The nanobody covers a mostly helical surface on a TfoX/Sxy family protein from Pokkaliibacter, where alanine, leucine and methionine side chains lie among charged ones. Nothing here has been measured: every structure and every outcome is a computed prediction.

Target sequence: MALLPNLGPKSAALLAAIGITQAEQIAELGAVGVYHRLEQAGMKVSLNLLWAMAAGLQQRHWTALTASEKARLLMELEEWREWQRMSHAAADSGDT

Starting nanobody: QVQLVESGGGLVQAGGSLRLSCAASGFTGSLQFVAWYRQAPGKEREWVAAIDLDDDDAKYADSVKGRFTISRDNAKNTVYLQMNSLKPEDTAVYYCYVANDDTYWGQGTQVTVSA

A model of the two together, with the target as the first chain:
């Protein structure tokens, strides 16, 4: 069985490159958390991958996501991006 | 080069109406997903409305359902937000947001609703 529904071999290879090889890793971080890790690794990935993971965790085809579900996922992504900016500001606290 | 230009904001009395526009240019294909977000001073940004342009699936936050309508102009690469029965709590900067292969934000347009 594939890693998740909606994920093909190319997507699985990208996830494996950042150490994600099990469906429960995606479930634990959430689709947005995983997508953001791909961003942090410098990978340019389509938002279709975000939709695919979010729907796949619910055993749904990614084209079934509603506009409100997509908007919520994108808002979560902005929260992760904001958190990353705060974490960079806090990195100097480890000098000691 | 992708550009999003919001317009239509301003000052309006409670109970009034405004129509916001989001004109998009520089995309290599058709728009796929357009949303409106808003942010009031000292508050977190919140989702207002979205439309998936593949099937015209439009959705709204509970706080605006029945008052706001998202639509598009078939002749232009433009999405609108019709805002009716405006309330002071609708006061915010409204941002157009496009999600195709990448995400893009407009610069925002101020909406101020006076009591």
């Amino acid at each position: 069985m594939a890693l998740l529904p909606n994920l093909g071999p190319k997507s699985a290879a990208l996830l494996a490159a950042i150490g994600i090889t099990q469906a429960e890793q995606i479930a634990e971080l959430g689709a947005v958390g995983v997508y953001h890790r791909l961003e942090q690794a410098g990978m340019k990935v389509s938002l279709n991958l975000l939709w695919a993971m979010a729907a796949g965790l619910q055993q749904r085809h990614w084209t079934a996501l509603t506009a409100s579900e997509k908007a919520r996922l994108l808002m979560e992504l902005e929260e992760w991006r904001e958190w990353q900016r705060m974490s960079h500001a806090a990195a100097d606290s480890g000098d000691t | 080069q992708v550009q999003l230009v919001e317009s239509g904001g301003g000052l309006v009395q409670a109970g009034g109406s405004l129509r916001l526009s989001c004109a998009a240019s520089g995309f290599t294909g058709s728009l796929q997903f357009v949303a409106w977000y808003r942010q009031a001073p000292g508050k977190e940004r919140e989702w207002v409305a979205a439309i998936d342009l593949d099937d015209d699936d439009a959705k709204y936050a509970d706080s605006v359902k029945g008052r706001f309508t998202i639509s598009r102009d078939n002749a232009k690469n433009t999405v609108y937000l019709q805002m009716n029965s405006l309330k002071p709590e609708d006061t915010a900067v409204y941002y157009c947001y496009v999600a195709n292969d990448d995400t893009y934000w407009g610069q925002g347009t101020q909406v101020t609703v006076s009591a």

Numbering runs sequentially along each chain, without an antibody scheme. At the start, the nanobody's Phe33, Tyr37, Trp47 and Tyr97 lie along the target helix that carries Ala67, Ala71, Leu74 and Met75. Each round mutates the template, the best design so far, and is judged against it.

Round 1 changes Asn100 to Arg in CDR3, and predicted binding is much weaker. The asparagine only grazes the target's Leu47, and with arginine the complex cannot be modelled reliably. A long, charged side chain may be hard to accommodate here, though so slight a contact explains little.

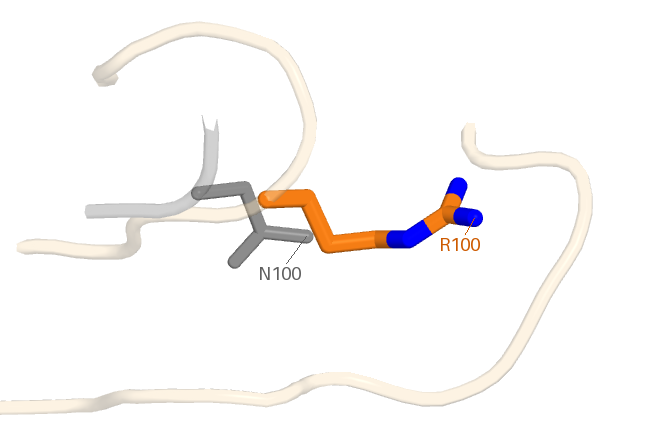
Asn100 to Arg laid onto the template's pose, with the old side chain gray and the new one orange; target residues, blue in these close-ups, are too distant to appear. Throughout, dashed lines are the polar contacts of just the one model drawn; some don't hold up in repeat predictions, and the text doesn't count them.

Round 2 takes Tyr97 to Leu, also in CDR3, and the modelled interface improves. Both side chains rest against the target's Leu74, but new contacts appear elsewhere: the nanobody's Tyr37 and Trp47 pack against Ala71 and Arg72 respectively, and its Asp102 forms a salt bridge with Arg81. The more compact leucine probably lets the surfaces settle together. This becomes the template.

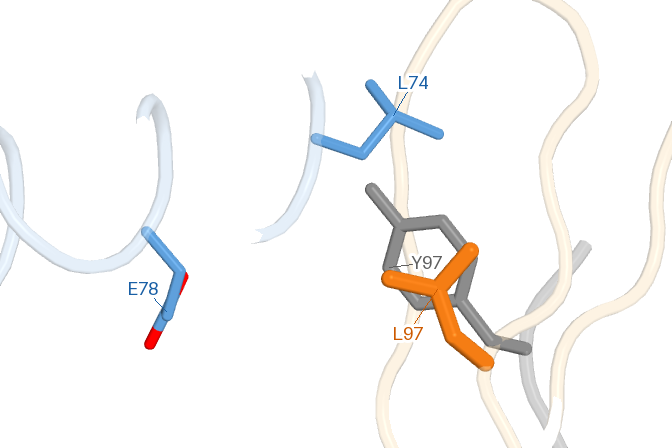
Tyr97 to Leu, with the target's Leu74 and Glu78.

Round 3 combines Phe33 to Tyr in CDR1 with Asn100 to Gly and Thr103 to Pro in CDR3, for a predicted loss. Tyr33 keeps the ring's packing and adds hydrogen bonds to the target backbone at Ala67 and Ala71, while Gly100 still skims Leu47. Pro103 lies against the target's Leu47 and Leu74 but cannot make threonine's hydrogen bond to Arg81. The nanobody's Asp57 also loses its backbone bond to Ala67, and Trp47 leaves Arg72, so the losses may outweigh the new bonds.

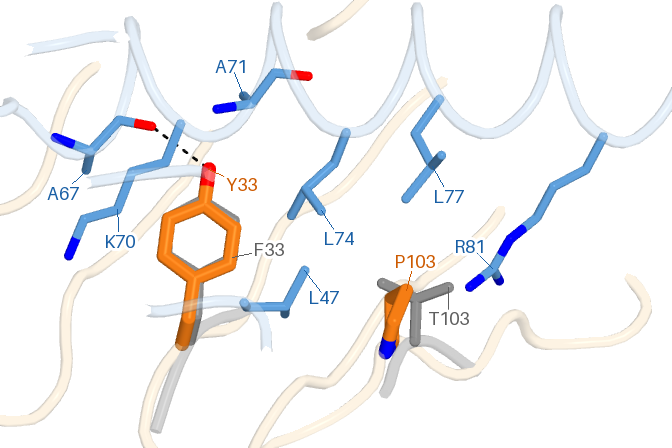
Phe33 to Tyr and Thr103 to Pro, with target residues including Ala67, Ala71, Leu74 and Arg81.

With Asp52 to His and Lys59 to Arg in CDR2, plus Leu97 to Ala, predicted affinity falls sharply in round 4. No dependable pose emerges. In the template, Asp52 pairs with the target's Lys70, Lys59 lies across Thr66, Ala67 and Ser68, and Leu97 meets Leu74. Losing the negative charge or trimming the leucine could each be costly.

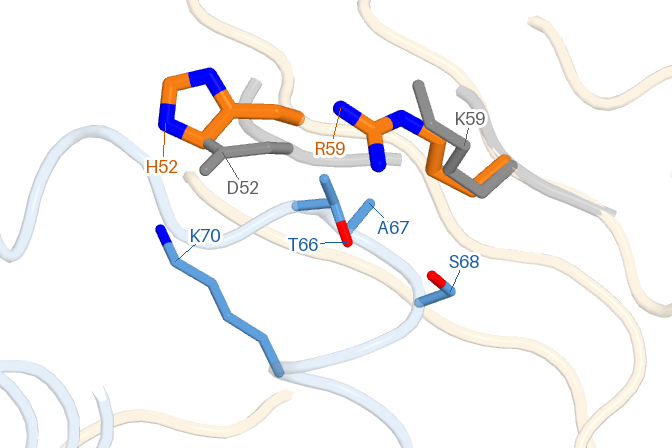
Lys59 to Arg and Asp52 to His on the template's pose, with the target's Thr66, Ala67, Ser68 and Lys70.

Round 5 brings Asp56 to Gly in CDR2, Leu97 to Tyr and Asn100 to Gly, and the modelled interface deteriorates badly. Asp56 has no stable target contact to lose, and restoring Tyr97 beside the target's Leu74 undoes the earlier gain. The pose also becomes uncertain, perhaps because two new glycines loosen the loops.

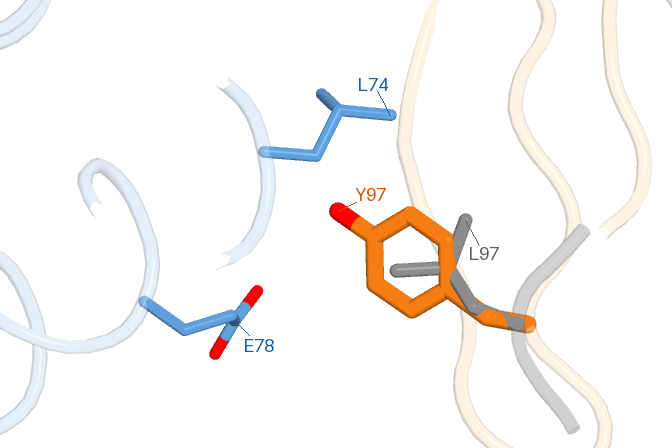
Leu97 to Tyr, shown with Leu74 and Glu78 of the target.

Round 6 tests Gln32 to Glu in CDR1, and predicted binding is essentially unchanged. Neither side chain holds a contact with the target, which fits the indifference to charge. The template stays as it is.

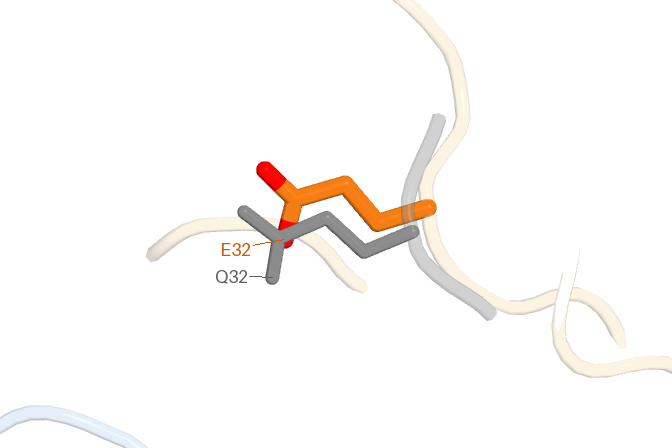
Gln32 to Glu, with no target residue near enough to draw.

In round 7, Phe33 to Tyr, Ile51 to Phe and Thr103 to Glu give a large predicted loss, and no credible pose. Ile51 in CDR2 only brushes the target's Ala67, so a ring there may disturb the loop itself. Glu103 replaces a threonine that touches the target's Leu74, potentially putting charge against a nonpolar surface. The three effects cannot be separated.

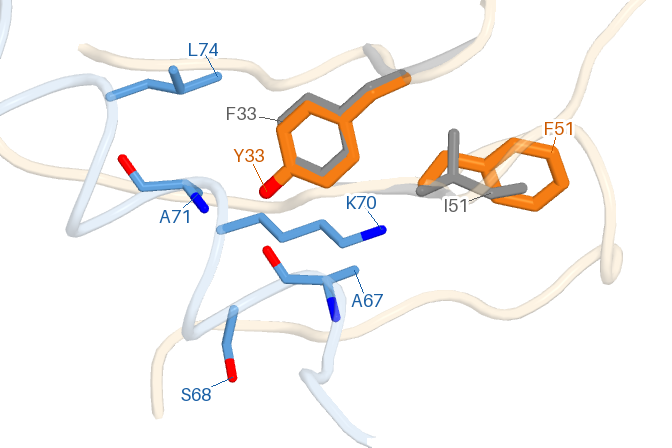
Phe33 to Tyr and Ile51 to Phe on the template's pose, near the target's Ala67, Lys70, Ala71 and Leu74.

Round 8 makes Ala50 to Val, Asp52 to Ser and Asp102 to Pro, and predicted affinity drops steeply. The binding position is no longer well defined. Both acids that pair with the target's Lys70 and Arg81 are gone, and valine adds bulk where CDR2's Ala50 meets the target's Ala67.

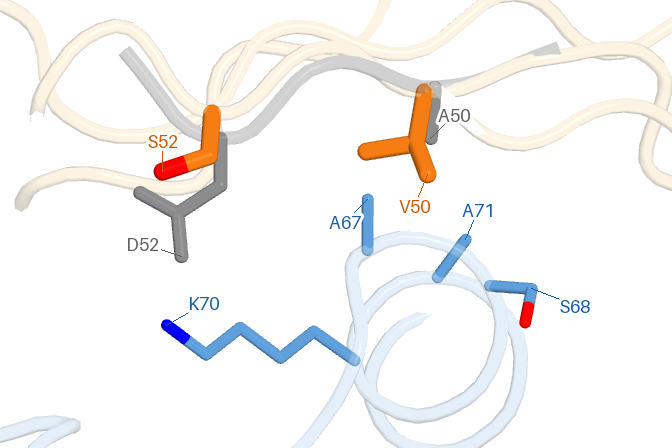
Ala50 to Val and Asp52 to Ser on the template's pose, with the target's Ala67, Ser68, Lys70 and Ala71.

After Phe33 to Val, Asp57 to Leu and Asp102 to Glu in round 9, predicted binding is far weaker. Phenylalanine spans the target's Ala67, Lys70, Ala71 and Leu74, whereas valine reaches only Lys70. Leu57 cannot hydrogen-bond to the Ala67 backbone, and Glu102, despite keeping the charge, gives up the Arg81 salt bridge and merely grazes Leu47. A new hydrogen bond from the nanobody's Gln32 to the target's Trp51 does not compensate.

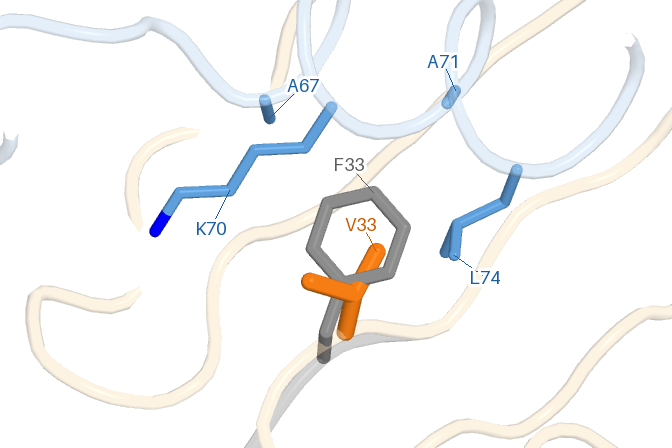
Phe33 to Val, with the target's Ala67, Lys70, Ala71 and Leu74.

Round 10 shortens three side chains, Asp52 to Ser, Asp57 to Gly and Leu97 to Val, at a heavy predicted loss. The pose is unreliable, plausibly because CDR2 has lost the groups that hold the target's Lys70 and Ala67 backbone, while valine has less reach toward Leu74.

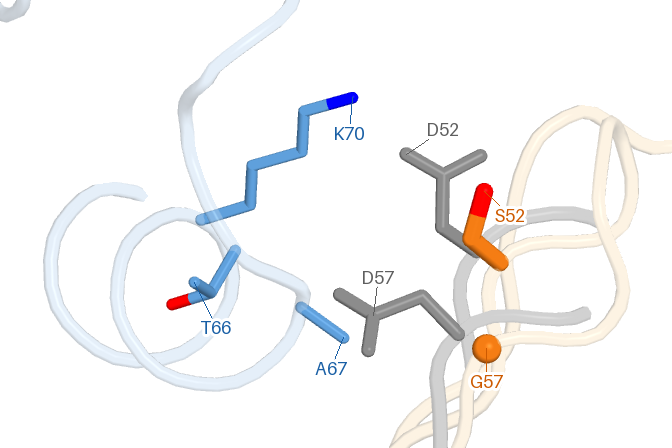
Asp52 to Ser and Asp57 to Gly on the template's pose, beside the target's Thr66, Ala67 and Lys70.

Round 11 introduces Asp57 to Met, Leu97 to Phe and Asn100 to Tyr, and the modelled interface deteriorates severely. No convincing complex forms. Methionine cannot replace the aspartate's hydrogen bond to the target's Ala67, and Phe97 returns a ring to the spot beside Leu74 where leucine outperforms tyrosine.

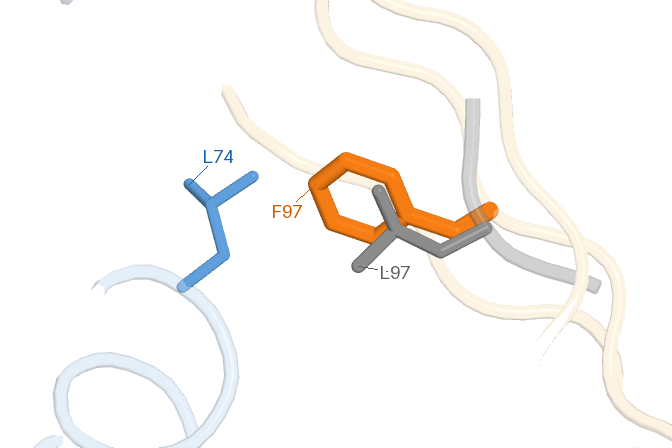
Leu97 to Phe, next to the target's Leu74.

For Ala50 to Ser, Asn100 to Tyr and Asp102 to Arg in round 12, predicted affinity falls a long way, and the pose is in doubt. Arg102 reverses the charge facing the target's Arg81, so repulsion is a likely contributor. The added hydroxyl beside its Ala67 and the ring near its Leu47 may also matter.

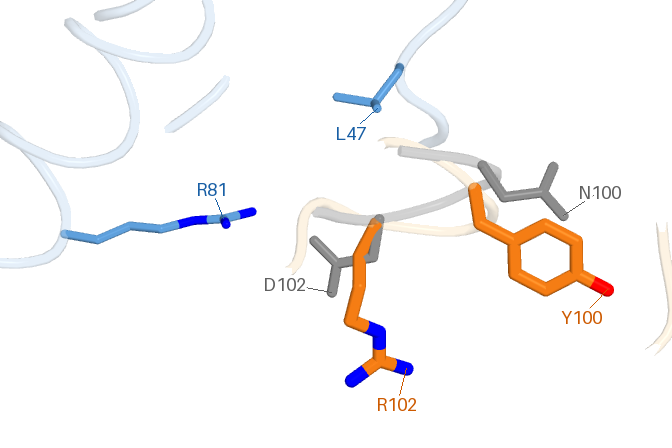
Asp102 to Arg and Asn100 to Tyr on the template's pose, with the target's Leu47 and Arg81.

Round 13 changes Ala35 to Met in CDR1, along with Ala50 to Leu and Ile51 to Lys, and the predicted loss is large. The two nanobody alanines face the target's Ala71 and Ala67, so longer side chains might hold the helix away, while Lys51 adds charge at a nonpolar position. Without a trustworthy pose, this remains an inference.

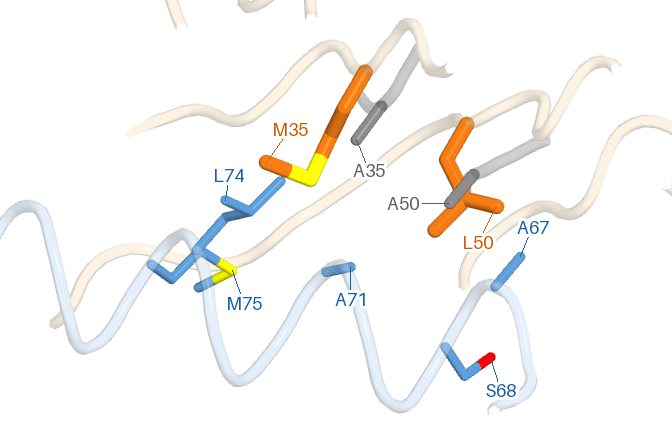
Ala50 to Leu and Ala35 to Met, with target residues including Ala67, Ala71 and Met75.

Round 14 joins Gly29 to Thr and Gln32 to Glu in CDR1 with Asp55 to Asn in CDR2, and predicted binding is stronger. None makes a lasting target contact before or after, and the only addition is an unfavorable approach of the nanobody's Asp102 to the target's Glu39, so contacts do not explain the gain. Glu32 is neutral alone, which points to the other two or to the combination. All three enter the template.

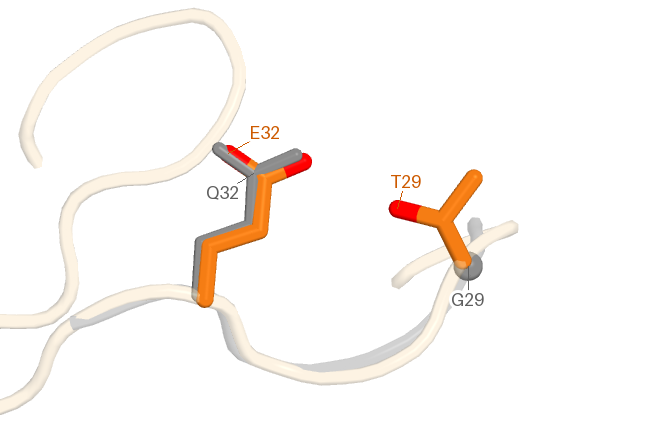
Gly29 to Thr and Gln32 to Glu, with no target residue close enough to show.

Round 15 makes the single mutation Asp57 to Ser, and predicted affinity falls. The hydrogen bond to the target's Ala67 backbone dwindles to a glancing contact, although the nanobody's Thr103 gains packing against Leu47. Serine is probably too short to stand in for the carboxylate.

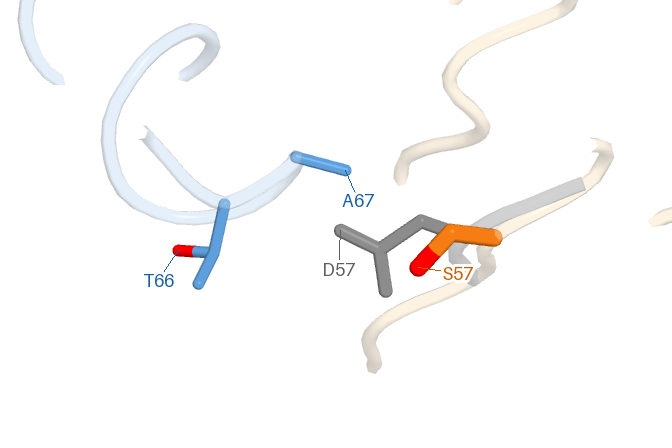
Asp57 to Ser, with the target's Thr66 and Ala67.

In round 16, Phe33 to Tyr, Lys59 to Leu and Asn100 to Trp leave predicted binding much weaker, with no settled pose. Leucine may cover the target's Thr66 to Ser68 less well than the long lysine, and tryptophan again enlarges the side chain near Leu47. Neither can be singled out from Tyr33.

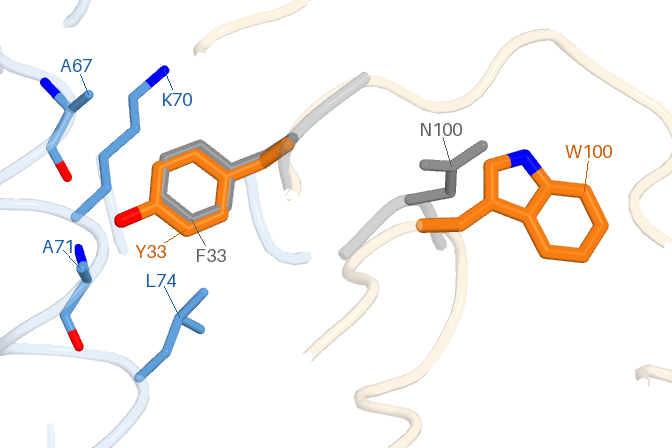
Phe33 to Tyr and Asn100 to Trp, with the target's Ala67, Lys70, Ala71 and Leu74.

Round 17 combines Asp54 to Ile and Ala58 to Ile in CDR2 with Thr103 to Tyr, for a predicted gain. Neither isoleucine engages the target. Tyr103 trades threonine's hydrogen bond to Arg81 for packing across the target's Leu47, Leu74, Leu77, Glu78 and Arg81, and hydrogen bonds to the side chain and backbone of Glu78. The nanobody's Asp101 now meets Ser46 and pairs backbones with Leu47, while its Asn55 bonds to the Thr63 backbone. Tyrosine seems the likeliest contributor, though it is never tested alone, and all three mutations are kept.

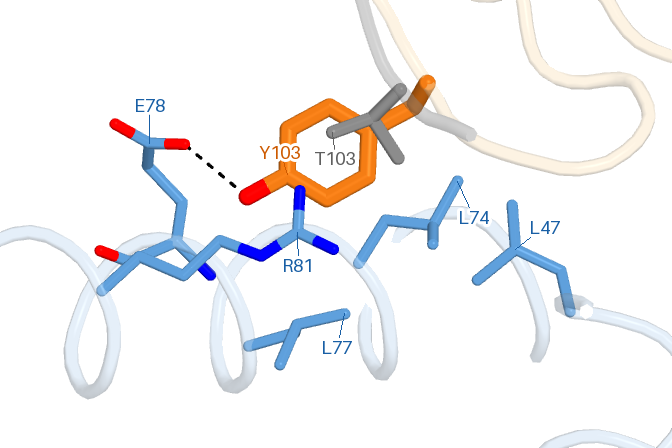
Thr103 to Tyr, with the target's Leu47, Leu74, Leu77, Glu78 and Arg81.

That design is the best of the run, with a confidently modelled interface and far stronger predicted binding than the start. It carries Thr29, Glu32, Ile54, Asn55, Ile58, Leu97 and Tyr103.

Final nanobody: QVQLVESGGGLVQAGGSLRLSCAASGFTTSLEFVAWYRQAPGKEREWVAAIDLINDDIKYADSVKGRFTISRDNAKNTVYLQMNSLKPEDTAVYYCLVANDDYYWGQGTQVTVSA

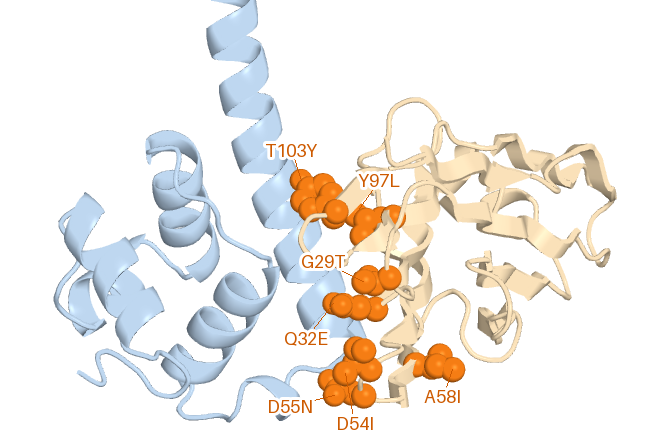
The whole final complex, with the target pale blue, the nanobody pale orange and side chains that differ from the start as orange spheres.

For this target, the predictions favor nonpolar cover along the helix from Ala67 to Glu78. The nanobody supplies it with Phe33 and the framework aromatics Tyr37, Trp47 and Trp105, with leucine rather than tyrosine at 97, and apparently with tyrosine at 103, whose ring and hydroxyl suit the mixed surface of leucines and Glu78. Around that core, they favor aspartates at nanobody positions 52, 57 and 102, facing the target's Lys70, Ala67 backbone and Arg81, and Lys59 lying over Thr66 to Ser68.

The clearest things to avoid in the nanobody are arginine at 100 and serine at 57, each a predicted loss on its own. Replacing Phe33, enlarging Ala35 or Ala50, putting a ring at 100 and changing Asp52 or Asp102 also look unfavorable, though that evidence comes only from combined mutations.